User: The target is a DUF6933 domain-containing protein from Vibrionaceae: MYQLRCTKKVQDAFGLKPSDLAEAQDENFVIGNWYVNLFTVERRKCLVFMEEQTLMSFVLIGLRKEHIKDIGVIFKKGVLQLLELEGFPDDIIAAFERAPEKVLFTKTESRKLLGNMTDVLNGYEHYIYCDGGLQNCDLSDVTLRVNRTPQRNLGWDYPIDALNKLLGSAT

The starting design is a 74-residue minibinder: MLKLSDLLKDPVVKEAFERFEKATGFKPKEGGDNSSLIPLFLNWLKKLDREKAEKIYDKYVKDDPALKFNIFGR

In silico complex, binder last:
């Protein structure tokens, strides 16, 4: 089951109350745990999703409070789009297509990962701005570039390299 | 939810998608959910023929709650 570790901003924006939050679980699917934060570009609410082990990330633009009930399918589709974009083999993508769409909402627990997510978020804002804003940028290209940014918390490896190692070792 | 096969019933979309396959190597999977290719296709097409990409998006994709994101920012 996927776990979405939501910042207070995300909780407030989507009306998640303390009773909607589960305790974090240690055992999950491969790349099952994601940090989620809210930011705004050109008056559009955006969510950044960052996987906690590999720091792989993607963004979703234009989510509103009414989308929370469908967030599991929306999030899962985002993960599948990321794996397709990065060219993973069909058998790996098929395994994630079979993953449940139900998600658990949890609190964020790591100041280190929160700081890292802020840096990743700032990268998305920067590339979107430089590429001419939401109308003109290619968000697939932006996502490829963010996931090819060296991360100190990975020993200056790229998130995509960390993901390839993780999925390659998950035999 | 919108499926890739639904879009491909439109011959204009099908022709453009075949060019996307040839240019990028992305291919629909047999028996799989191919809707994840729709944003990849439209972001590719947006760079080459923005007017066609916008028409396809406005006709088929803009109202799909899972697929409308990350193409035109709207």
């Amino acid at each position: 089951m996927y776990q979405l570790r939501c910042t207070k901003k995300v909780q407030d924006a989507f009306g998640l109350k303390p009773s909607d939050l589960a305790e974090a679980q240690d055992e999950n699917f491969v790349i099952g745990n994601w940090y989620v934060n809210l930011f705004t570009v050109e008056r559009r609410k955006c969510l950044v999703f960052m996987e906690e082990q590999t720091l792989m990330s993607f963004v979703l633009i234009g989510l509103r409070k009414e989308h929370i009930k469908d967030i599991g399918v929306i999030f899962k589709k985002g993960v599948l789009q990321l794996l397709e974009l990065e060219g993973f083999p069909d058998d790996i993508i098929a395994a994630f297509e079979r993953a449940p769409e139900k998600v658990l909402f949890t609190k964020t627990e790591s100041r280190k990962l929160l700081g890292n997510m802020t840096d990743v978020l700032n990268g998305y804002e920067h590339y979107i701005y430089c590429d001419g804003g939401l109308q003109n940028c290619d968000l697939s290209d932006v996502t490829l570039r963010v996931n090819r940014t060296p991360q100190r918390n990975l020993g200056w490896d790229y998130p995509i390299d960390a993901l390839n190692k993780l999925l390659g070792s998950a035999t | 939810m919108l499926k890739l096969s639904d879009l491909l019933k439109d011959p204009v979309v099908k022709e453009a998608f075949e060019r996307f396959e040839k240019a990028t190597g992305f291919k629909p999977k047999e028996g799989g959910d191919n809707s994840s290719l729709i944003p990849l296709f439209l972001n590719w097409l947006k760079k080459l023929d923005r007017e066609k990409a916008e028409k396809i998006y406005d006709k088929y994709v803009k109202d799909d709650p899972a697929l409308k994101f990350n193409i035109f920012g709207r």

Where do they meet?

Model: The binder's third helix lies against target L80, Q81, E84 and L85 and reaches the loop around D138. Near the binder's C terminus, F69 nestles against target residues 60 to 63, H67 and I74. All structures and binding outcomes here are computed, not measured.

User: In the model, does the binder mutation D33K tighten or loosen the complex?

Model: It loosens the modelled complex. Binder loop residue D33 forms a salt bridge with target K77, whereas lysine only grazes target E97. The nearby hydrogen bond from binder S35 to K77 also disappears. Replacing an acid with a like charge probably disfavors this patch, so D33 stays.

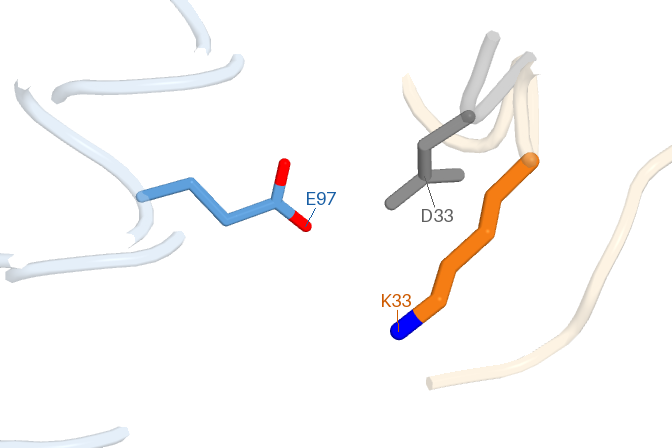
D33K near target E97, with the old binder overlaid on the new pose, the old side chain gray, the new one orange and target residues blue. In every panel, a dashed line is a polar contact in that particular model; some don't hold up in repeat predictions, and the text doesn't count them.

User: Would a variant with K3E and F69G be preferred over the working design?

Model: Yes, it is predicted to bind better, and both mutations carry forward. Binder position 3 has no steady target contact either way. Glycine gives up the broad packing of F69 and just brushes target I61, while binder D33 gains contact with target E97. These contacts don't readily explain the gain, and neither mutation can be credited alone.

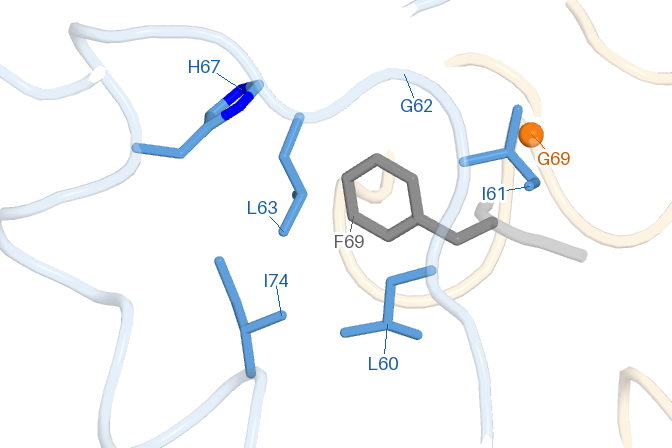
F69G beside target L60, I61, G62, L63, H67 and I74.

User: Gain, loss or no change from P65F?

Model: A large predicted loss. Binder loop residue P65 rests against target H67 and I74, and with phenylalanine the model finds no reliable binding arrangement. The loop may need proline's rigidity or compactness, so P65 stays.

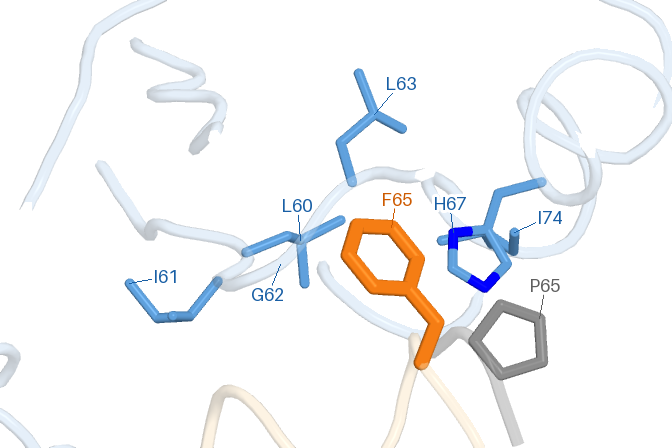
P65F with target residues 60 to 63, H67 and I74.

User: Would N43Q with K68R be a step backward?

Model: Yes, predicted binding worsens sharply. Binder N43, in the third helix, skims target residues 137 to 140, and binder K68, in a loop, skims target G62 and H67. Both replacements keep similar chemistry with longer reach, but the variant has no dependable placement to show which matters. Neither is kept.

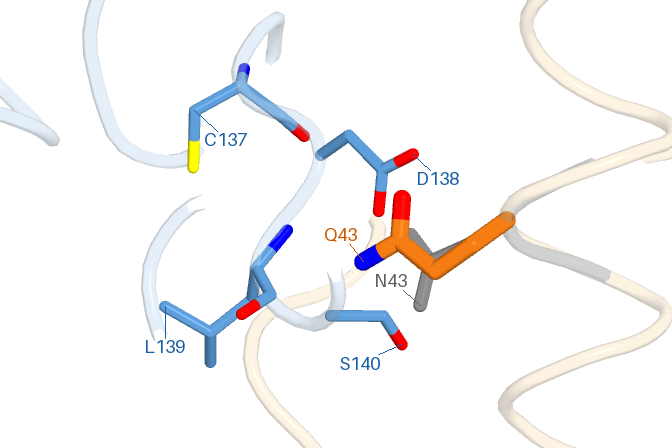
N43Q overlaid on the earlier pose, beside target C137, D138, L139 and S140.

User: With N43Q alone, does the binder hold on as well as the working design?

Model: No, it is predicted to hold on far less well, again without a credible pose. One extra methylene beside the target loop is enough to upset this design, although asparagine's light contacts don't reveal why. N43 stays.

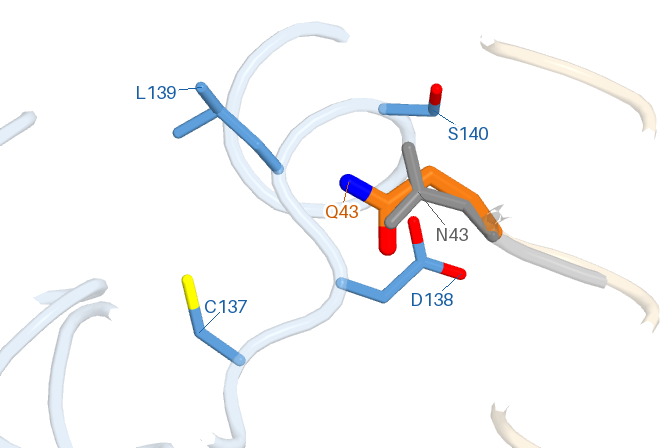
The single mutation N43Q overlaid on the earlier pose, near target residues 137 to 140.

User: How does predicted affinity change with S36Y, N43Q and K68R together?

Model: Predicted affinity falls steeply. Binder S36, in the third helix, sits against target L80 and Q81. Tyrosine offers more surface, but adding it doesn't rescue the other two mutations, and the pose remains uncertain. The working design is unchanged.

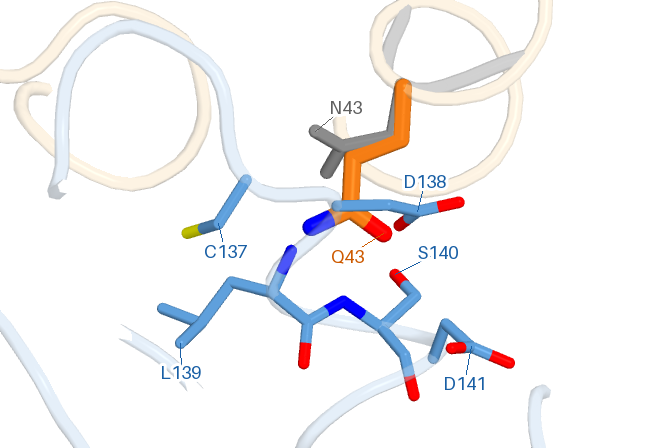
N43Q in the triple variant, overlaid on the earlier pose near target residues 137 to 141.

User: Does R50M tighten or loosen the modelled complex?

Model: It loosens it greatly, leaving no trustworthy pose. From the binder's fourth helix, R50 hydrogen-bonds to target N136 and the backbone of Q135. Methionine cannot donate those bonds, which this design may depend on. The variant is dropped.

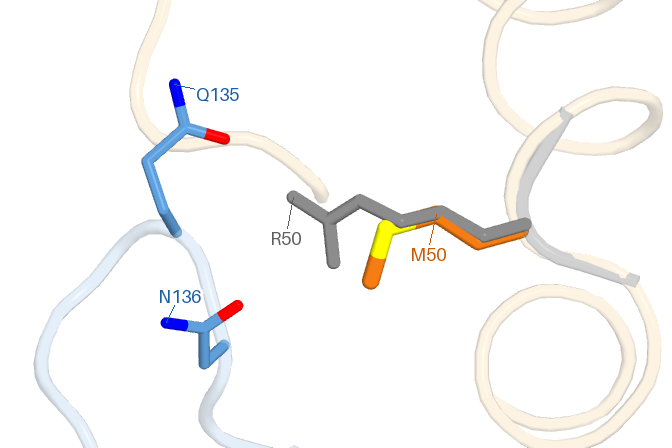
R50M overlaid on the earlier pose, near target Q135 and N136.

User: Would R50M together with G69F be preferred over the working design?

Model: Yes, predicted binding improves, and both carry forward. The restored binder F69 packs against target L60, G62, L63, H67 and I74, and its backbone bonds to that of I61. Binder M50 leans on target Q135, while binder N43, K46 and E54 gain hydrogen bonds to target L139, L134 and Q135, respectively. Since R50M alone fares badly, the ring plausibly supplies an anchor that makes arginine's bonds dispensable.

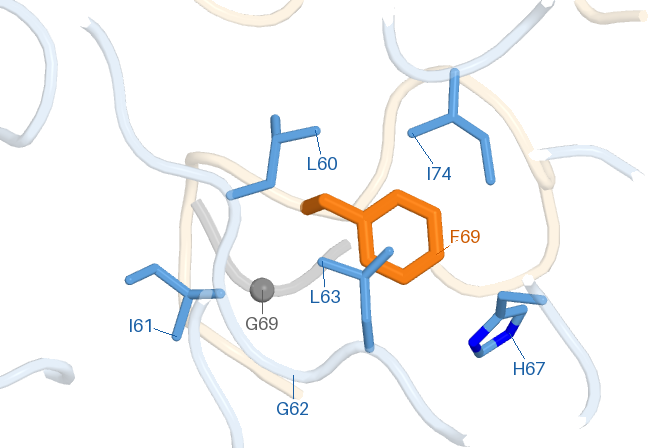
G69F among target L60, I61, G62, L63, H67 and I74.

User: Gain, loss or no change from K47V?

Model: A large loss in predicted binding. Binder K47, in the third helix, lies against target D138 and forms a salt bridge with it. Valine makes no lasting target contact, and binder N43 loses its bond to target L139. This acidic spot seems to favor a long, positive side chain, so K47 stays.

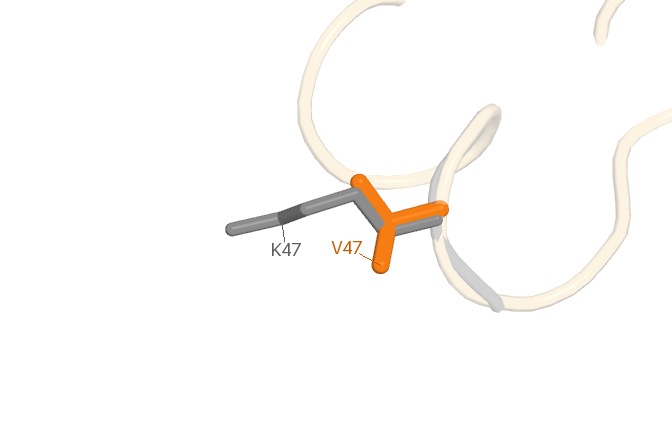
K47V, with the old binder overlaid on the new pose and no target residue close enough to draw.

User: Would E54Q be a step backward?

Model: Yes, a big one in the prediction. Binder position 54, in the fourth helix, hydrogen-bonds to target Q135 as either acid or amide, though the variant loses the bond between binder N43 and target L139. The charge may matter, but the contacts hardly explain so large a drop. E54 stays.

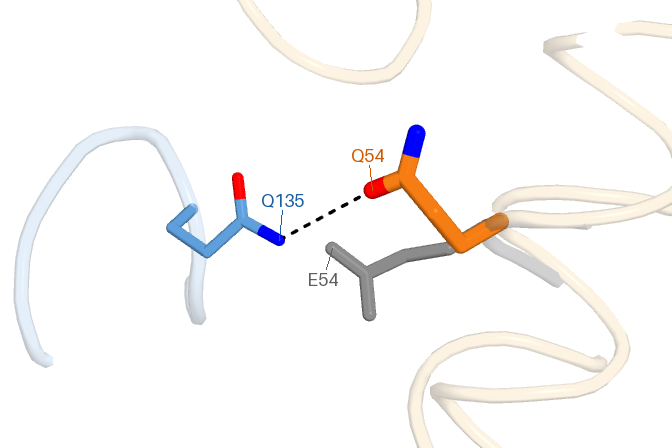
E54Q beside target Q135.

User: Does the F26S variant hold onto the target as well as the working design?

Model: No, its predicted hold is weaker. Binder loop residue F26 touches target L85, whereas serine makes no steady contact. A small polar group probably leaves that leucine less covered, so F26 stays.

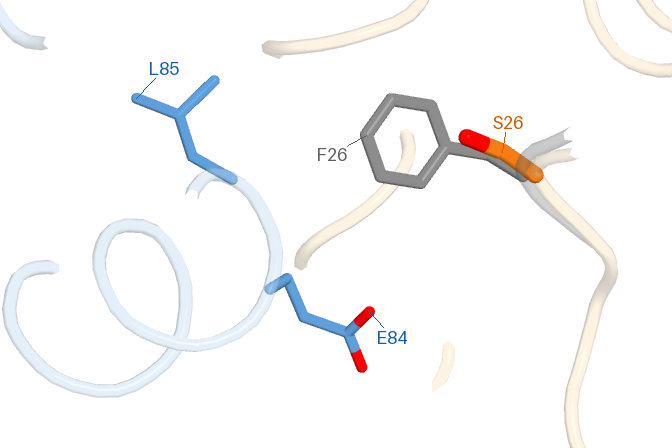
F26S near target E84 and L85.

User: What happens to predicted affinity with N43M and A66R?

Model: It falls a long way, and the model cannot place the binder reliably. Binder N43 packs against target D138 and bonds to the L139 backbone, while binder loop residue A66 touches target K77. Methionine removes an amide, and arginine brings bulk and positive charge toward a lysine. Either could be responsible, and neither is kept.

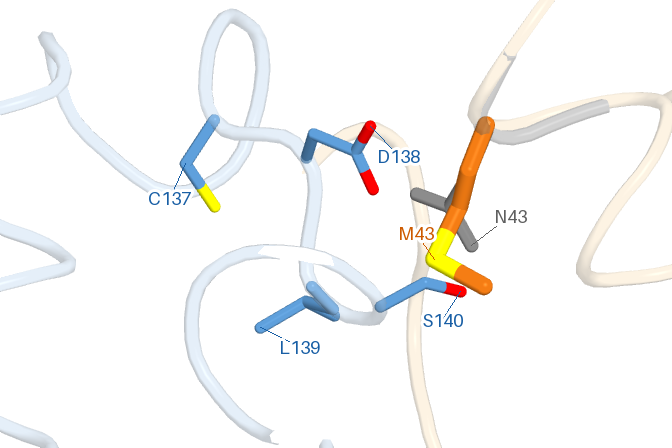
N43M overlaid on the earlier pose, near target residues 137 to 140.

User: Do K47I, F69W and F72V together tighten or loosen the modelled complex?

Model: They loosen it severely, with no convincing pose. Isoleucine cannot form the salt bridge to target D138, tryptophan may crowd the site F69 occupies, and valine shrinks binder F72, which rests on target Q135. The result echoes K47V, but the effects can't be separated. All three are dropped.

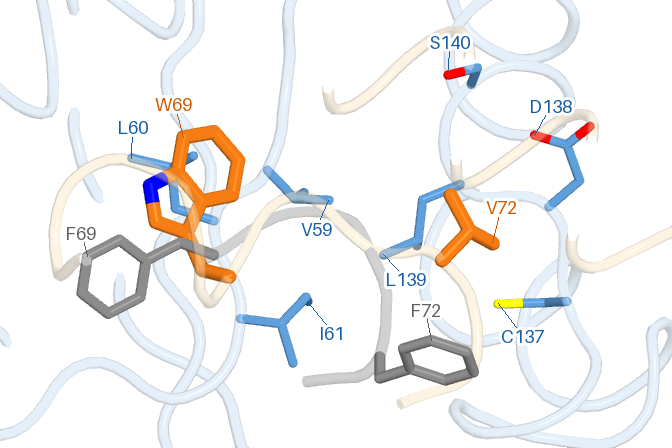
F69W and F72V overlaid on the earlier pose, with target residues 59 to 61 and 137 to 140.

User: Would K68R alone be preferred over the working design?

Model: Yes, it is expected to bind better, and it carries forward. Binder K68 only grazes target H67, while arginine comes close to target R64. That pairing of like charges doesn't explain the gain. Still, the earlier losses involving K68R all include N43Q, which fares badly by itself in that design.

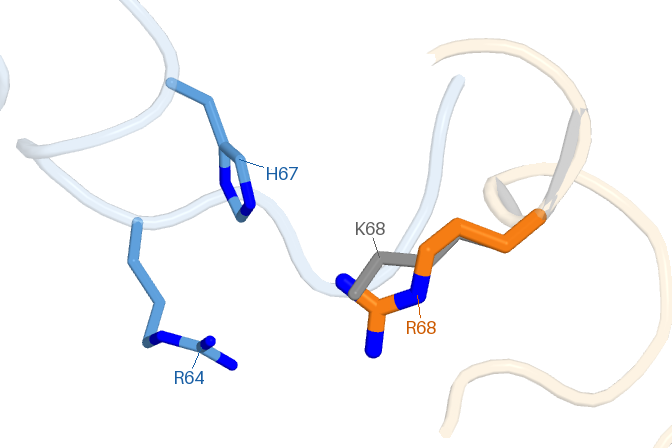
K68R near target R64 and H67.

User: Gain, loss or no change from L40Y with N43V?

Model: A heavy predicted loss, with the binder's placement unresolved. Binder L40, in the third helix, fits against target E84 and L85, where tyrosine may be too bulky. Valine at 43 has no side-chain group to bond with the target L139 backbone. The cause could be either, and both are dropped.

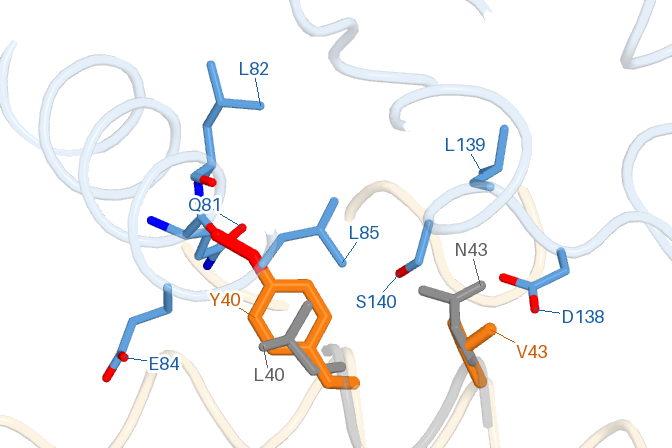
L40Y and N43V with target Q81, L82, E84, L85, D138, L139 and S140.

User: Would E21Q, S36Y and N43Q together be a step backward?

Model: No, a predicted step forward, and all three are kept. Binder S36 touches only target Q81, whereas Y36 spreads across L80, Q81 and E84 and hydrogen-bonds to E84. Binder Q43 trades asparagine's contacts for hydrogen bonds to the side chain and backbone of target S140. Position 21, in the binder's second helix, has no steady target contact before or after.

No single mutation can take the credit. Y36, Q43 and R68 fare badly together earlier, so their value appears to depend on context, which now includes F69, M50 and Q21.

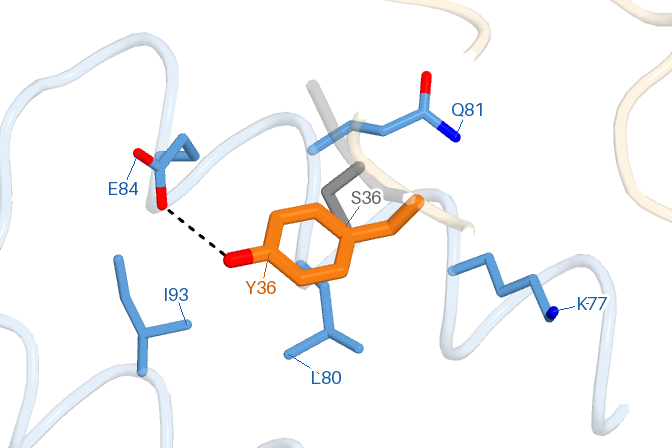
S36Y with target K77, L80, Q81, E84 and I93.

User: Which design comes out best overall?

Model: That last variant, carrying K3E, E21Q, S36Y, N43Q, R50M and K68R. It has a confidently modelled interface and is predicted to bind far better than the starting design: MLELSDLLKDPVVKEAFERFQKATGFKPKEGGDNSYLIPLFLQWLKKLDMEKAEKIYDKYVKDDPALRFNIFGR

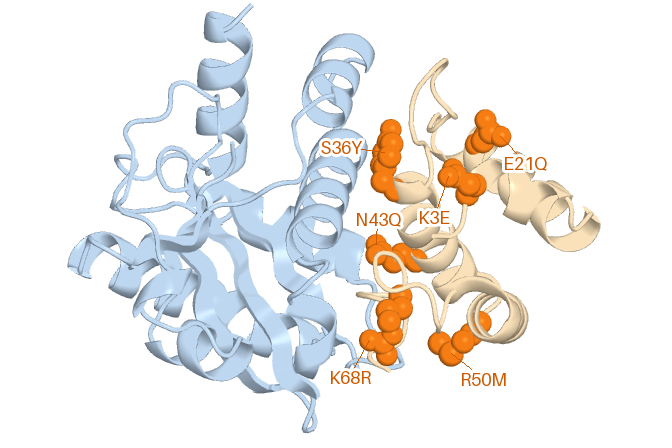
The whole final complex, with the target pale blue, the binder pale orange and side chains that differ from the start as orange spheres.

User: What does this target want from a binder?

Model: The predictions favor nonpolar packing flanked by matched charges. Along the target helix bearing L80 to L85, the best design places aromatic side chains at binder positions 26 and 36 and leucine at 40. Phenylalanine at 69 covers the target patch around L60 and I74, and appears especially useful once R50 is gone.

Among polar contacts, they favor an acid at binder 33 facing target K77, lysine at 47 facing D138, and glutamate at 54 facing Q135. Binder K46 bonds to the backbone of that same target loop, and position 43 suits an amide, with the preferred length depending on the rest of the design. Arginine is favored over lysine at 68, for unclear reasons.

The predictions argue against reversing the charge at binder 33, removing it at 47 or 54, shrinking F26 to serine, or replacing P65 with phenylalanine. Nonpolar residues at 43 and larger ones at 40, 66 and 69 also look risky, though that evidence comes only from combined mutations.